# Fitting a minibinder to a cyanobacterial glutathione S-transferase

The site on this glutathione S-transferase family protein from Cyanophyceae poses a problem of mixed chemistry. Aromatic and aliphatic side chains offer surfaces to bury, but they lie among arginines, histidines and amides that need polar partners or access to water. A binder has to accommodate both.

Target sequence: MLKFYYHPLSPLSRRVWLTLLEKQIPFETQEINLMGEQFQPEFLALNPFHHVPVIEDGDVRLIESFAIMDYLDAAYPAVKMTPSRPVALGQMRTIQMIVANELVPTIVAAVRAEGDFTQANARFDQMRIALKFLGEQLADRPFMTGETFTLADIVAGAAVPLFQRLGVALGEYGSLEAWQQRLSDRPTWQATHPQDADFERWQRYVKTMVKRQLKN

Starting binder, 90 residues: SDFDEREDKLFERFLDLMDKAVNKYVKKLSKDGDLSDDEIREKAMRLFYSNDGEDIFDAVVAGVDDPELIKNFKKLMSFLYLFFFFFFFN

Every structure and binding outcome here came from computation, and none was measured. Each trial made one or more swaps in the template, meaning the best design up to that point.

At the start, binder helix 1 set acidic side chains against the target's R201, R204 and R212. Helix 3 supplied most of the hydrophobic packing, while helix 2 reached target M35 and F39.

## Trial 1: S78Q

S78Q left predicted binding essentially unchanged. The serine in helix 3 had packed against target H7 and L34, with hydrogen bonds to N33 and the L34 backbone. The longer glutamine kept these and added a hydrogen bond to H7, but helix 1 lost hydrogen bonds to target Y205, possibly offsetting the gain. The starting design remained the template.

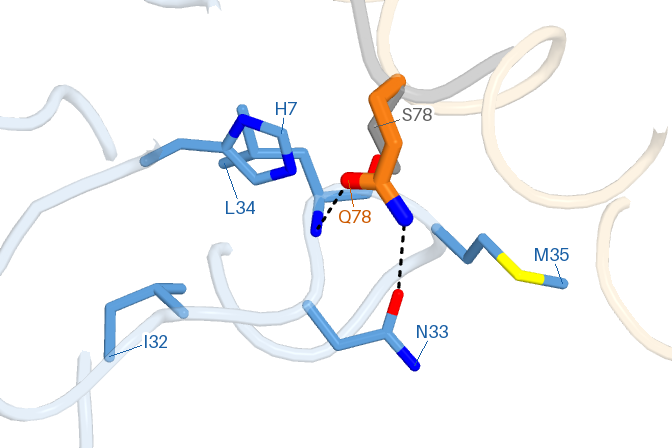
S78Q near target H7, N33 and L34, with the old side chain in gray, the new one in orange and target residues in blue. Throughout, dashed lines are the polar contacts of just the one model drawn; the description keeps to bonds found in a majority of the models.

## Trial 2: F11L + L80A + Y81K

With F11L + L80A + Y81K, predicted affinity fell. Binder F11 and L80 had covered the target helix bearing Y205 and M209, while Y81 lay against target L34, Q38 and F39. The variant could not be placed reliably, so its contacts are unknown. Removing so much hydrophobic surface is a plausible cause, though no single swap can be blamed. The swaps were discarded.

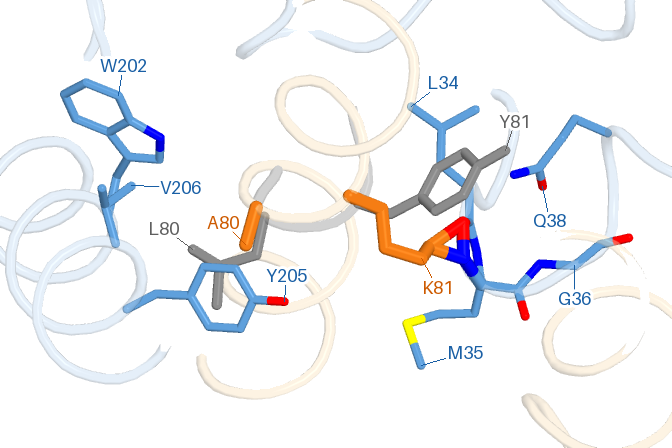
Y81K and L80A with target L34, Q38, W202 and Y205.

## Trial 3: E54Q + S78Q + F79M

Predicted binding was improved by E54Q + S78Q + F79M. Position 54 in helix 2 lost its charge and still only grazed target N33 and M35. Binder Q78 kept the hydrogen bond to the target's L34 backbone, and M79 packed on target L9 and W202 as phenylalanine had. Since S78Q alone had been neutral, the benefit probably involved the other swaps, perhaps through a better fit of the flexible methionine. This became the template.

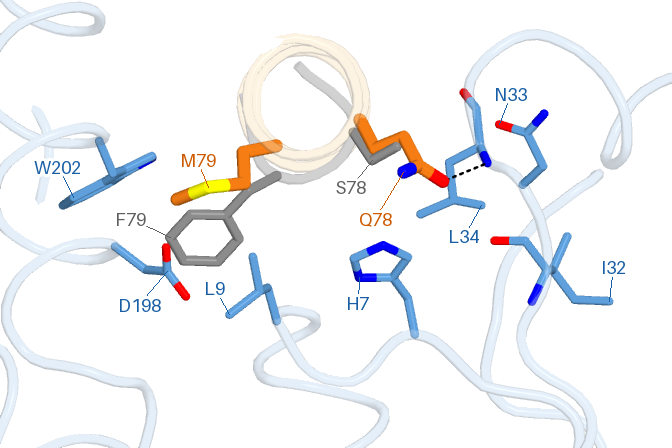
S78Q and F79M beside target H7, L9, L34 and W202.

## Trial 4: F86N

F86N raised predicted affinity. In the loop after helix 3, both the old ring and the new amide packed on target L12. Elsewhere, binder D4 gained a salt bridge to target R204 and L80 reached target V206, although Y81 lost contacts with the target's H50 and H51. A smaller, polar residue may have let its neighbors settle better. The swap was kept.

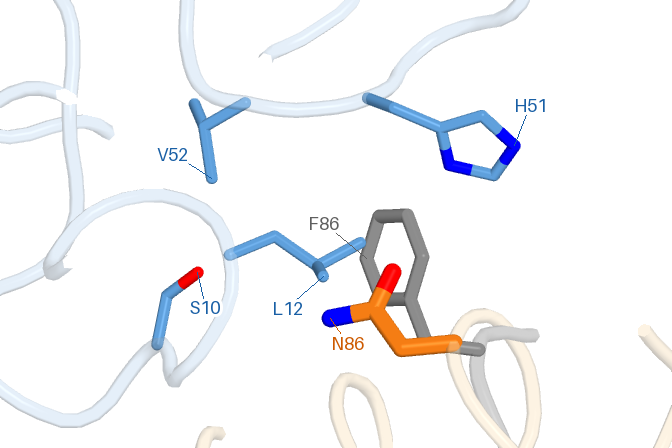
F86N near target S10, L12 and H51.

## Trial 5: M45L + F85L

Predicted binding was reduced by M45L + F85L. Binder M45 had only brushed target Q213, whereas F85, at the end of helix 3, had packed on target H50. Neither leucine made a lasting contact, and binder R46 and Y81 also lost interactions with that histidine. Loosening around it may explain the result, but the swaps were not tested separately. The template stayed as it was.

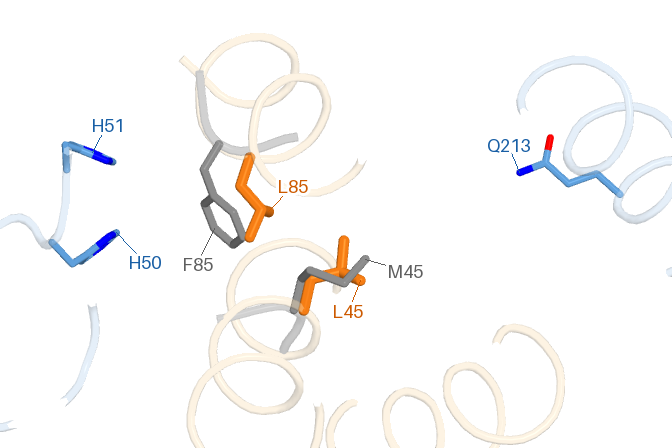
F85L and M45L with target H50, H51 and Q213.

## Trial 6: L76G + L82D + F87V

Predicted affinity rose with L76G + L82D + F87V. In helix 3, position 76 largely gave up its packing on target Y205, and position 82 went from packing on target H7, L9, S10 and L34 to skimming S10 and P11. In the following loop, V87 met target V108 where phenylalanine had met P11, V104 and I107.

The binder's N-terminal end gained contacts with target E200, R201 and R204. Shedding bulk may have allowed better seating, but the contacts do not clearly explain the gain. All three swaps entered the template.

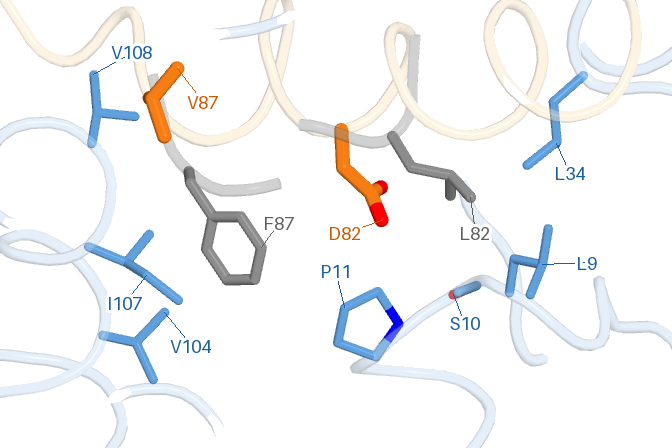
L82D and F87V among target S10, P11, I107 and V108.

## Trial 7: K74H

K74H made no appreciable difference to predicted binding. The lysine in helix 3 had hardly reached target N33 and M35. Histidine formed a hydrogen bond to N33, while binder Q78 lost its bond to target H7, so one polar contact may simply have replaced another. The lysine was retained.

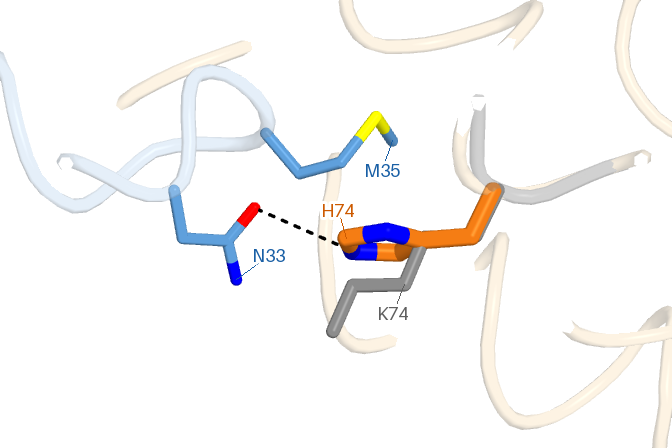
K74H beside target N33 and M35.

## Trial 8: K74V + M79L

After K74V + M79L, predicted affinity fell. Binder position 74 remained marginal, just touching target M35. Leucine at 79 kept target L9 and W202 but lacked methionine's contact with D198, and binder K75 lost its packing on target L9. An unbranched chain may suit position 79 better, although the valine could also have contributed. Neither swap was kept.

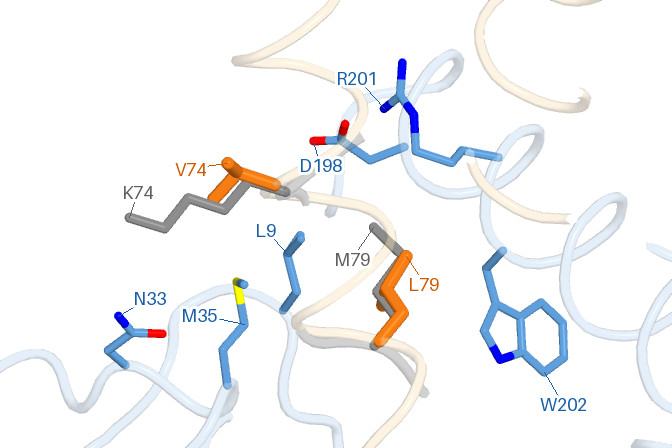
M79L and K74V with target L9, M35, D198 and W202.

## Trial 9: F3I + F83I + N86Y

F3I + F83I + N86Y left predicted affinity about level. Binder position 3 lost its packing on target R204, while D4 and E7 formed salt bridges to that arginine, perhaps compensating. Position 83 traded target V108, V206 and M209 for W202. Tyrosine at 86 found no stable partner, where asparagine had grazed target H51. The template was unchanged.

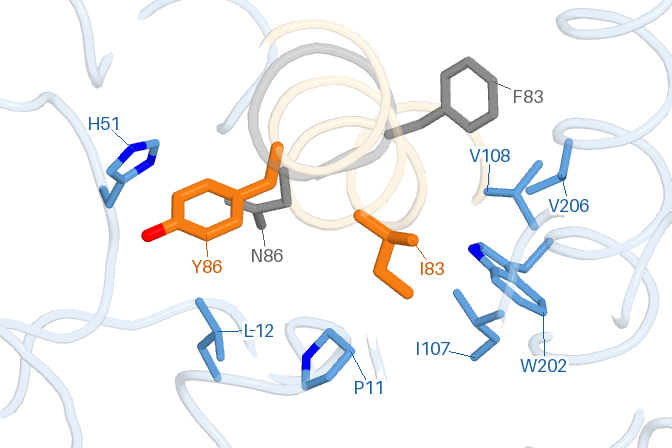
F83I and N86Y near target H51, V108, W202 and V206.

## Trial 10: S1K + N72F + F88L

Predicted binding was sharply reduced by S1K + N72F + F88L. Binder position 1 lost its hydrogen bond to target E200. Position 72 kept its packing and backbone hydrogen bond with target R201, and position 88 moved from a faint contact with target Q213 to equally faint ones with I107 and V108. Binder R46 and Y81 lost hydrogen bonds to target H50 and H51, respectively. These changes do not readily account for so large a drop. The swaps were dropped.

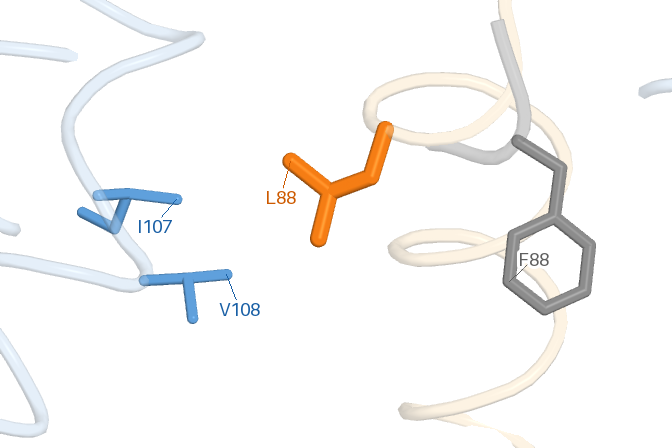
F88L near target I107 and V108, with the old binder laid onto the new pose.

## Trial 11: Y49H

Y49H reduced predicted binding. The tyrosine in helix 2 had spanned target M35 and F39, but histidine reached only F39, and binder R46 and Y81 lost their packing on that ring. New hydrogen bonds elsewhere did not make up the difference. This hydrophobic patch probably prefers the larger aromatic surface, and tyrosine stayed.

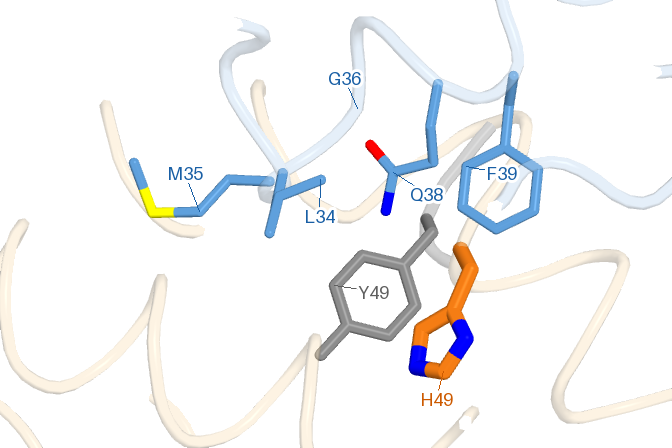
Y49H beside target M35 and F39.

## Trial 12: F84L

Predicted binding was effectively unchanged by F84L. The phenylalanine in helix 3 had packed on target M209, whereas leucine made no persistent contact. Other binder side chains also covered that methionine, which may have made the ring dispensable. The template kept F84.

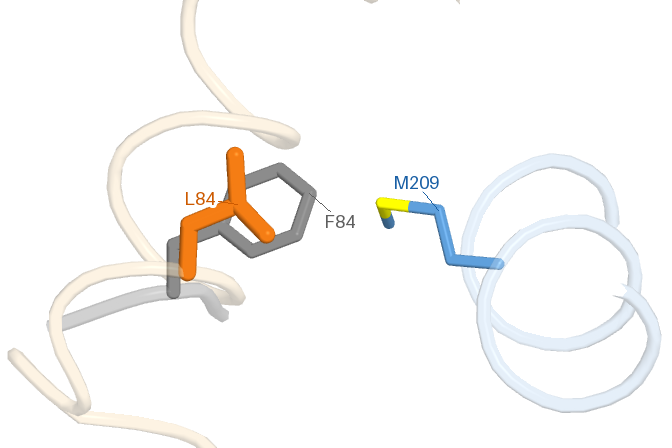
F84L next to target M209.

## Trial 13: G53A + M77L

G53A + M77L improved predicted binding. Position 53 barely reached target M35 before or after, while position 77 kept its packing on M35 and lost target Y205. No new contact appeared, so the interface does not explain the gain. Alanine favors a helix more than glycine does, and leucine is less flexible than methionine, so a better-ordered binder is one possibility. The pair joined the template.

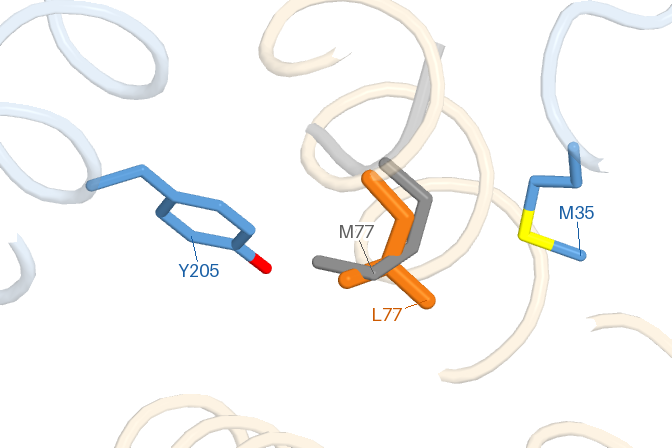
M77L with target M35 and Y205.

## Trial 14: Y81K

With Y81K, predicted affinity fell steeply. The tyrosine in helix 3 had packed on target L34, Q38, F39 and H50 and formed hydrogen bonds with H50 and H51. Lysine kept only L34 and F39, and binder F85 lost its hold on target F39 and H50. A flexible, charged chain apparently could not replace a ring that provided both packing and polar contacts. This swap may therefore have contributed to the loss in trial 2. It was rejected.

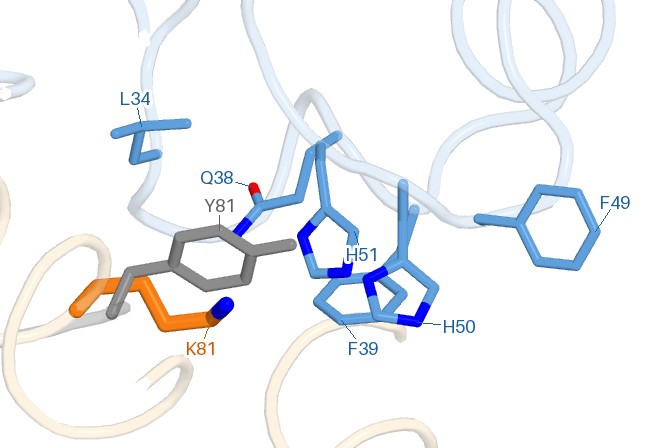
Y81K among target L34, Q38, F39, H50 and H51.

## Trial 15: F83L

F83L left predicted affinity much as it was. Phenylalanine in helix 3 had contacted target V108, M209 and Q213, and leucine retained only M209. Together with the isoleucine in trial 9, this suggests that position 83 tolerates a smaller hydrophobic side chain. The template was not altered.

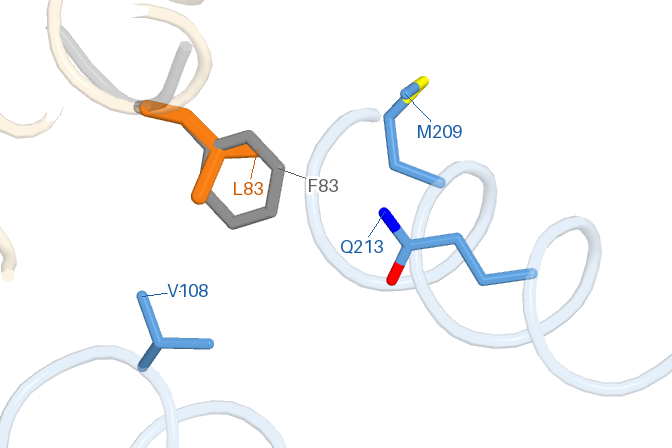
F83L near target V108, M209 and Q213.

## Trial 16: D4I + Y49V + N72D

Predicted binding was greatly reduced by D4I + Y49V + N72D, and the binder shifted on the target. Isoleucine at 4 gained packing on target R201, but position 72 lost its hold on that arginine, and V49 lost both target M35 and F39. Binder Q78 also lost its hydrogen bond to the target's L34 backbone. Damage at position 49 would agree with trial 11, though the other swaps may share responsibility. None was kept.

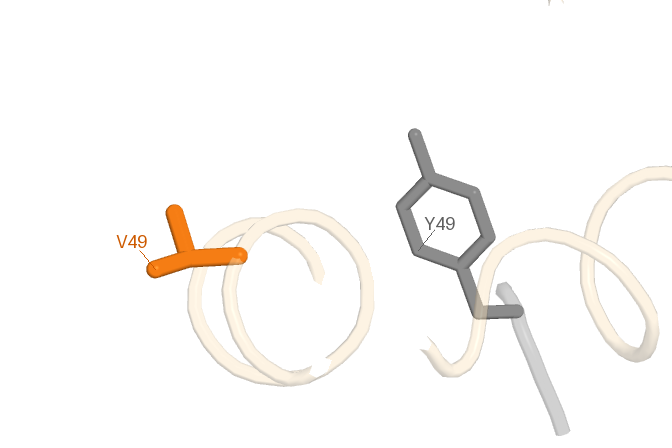
Y49V, with the old binder laid onto the new pose and no target residue close enough to be drawn.

## The final design

The best design came from trial 13 and carried G53A + E54Q + L76G + M77L + S78Q + F79M + L82D + F86N + F87V. Its predicted binding was far better than that of the start, and its interface was modelled with confidence.

Final sequence: SDFDEREDKLFERFLDLMDKAVNKYVKKLSKDGDLSDDEIREKAMRLFYSNDAQDIFDAVVAGVDDPELIKNFKKGLQMLYDFFFNVFFN

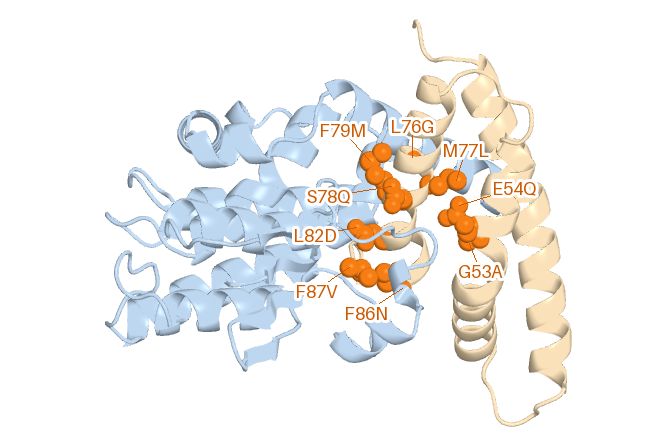
The whole final complex, with the target in pale blue, the binder in pale orange and side chains that differ from the start as orange spheres.

## What this target wants from a binder

The predictions most clearly favor tyrosines at binder positions 49 and 81, the first covering target M35 and F39, the second joining that patch to H50 and H51. Less direct evidence supports methionine at 79 against target L9 and W202, and phenylalanine at 85 against target F39 and H50. A polar residue at 78, serine or glutamine, can bond to the target's L34 backbone.

In the final model, hydrophobic F11, L15 and L80 covered the target helix around Y205 and M209, while acidic E7, D8, E12, D16 and D19 paired with target R201, R204 and R212. None of these positions was tested alone.

Binder positions 83 and 84 accepted leucine, and 86 did better with asparagine than phenylalanine. Smaller residues at 76, 82 and 87 were favored as a group, as were alanine at 53 and leucine at 77. The predictions argue against shrinking the ring at 49, placing lysine at 81, or assuming that more hydrophobic bulk will always help.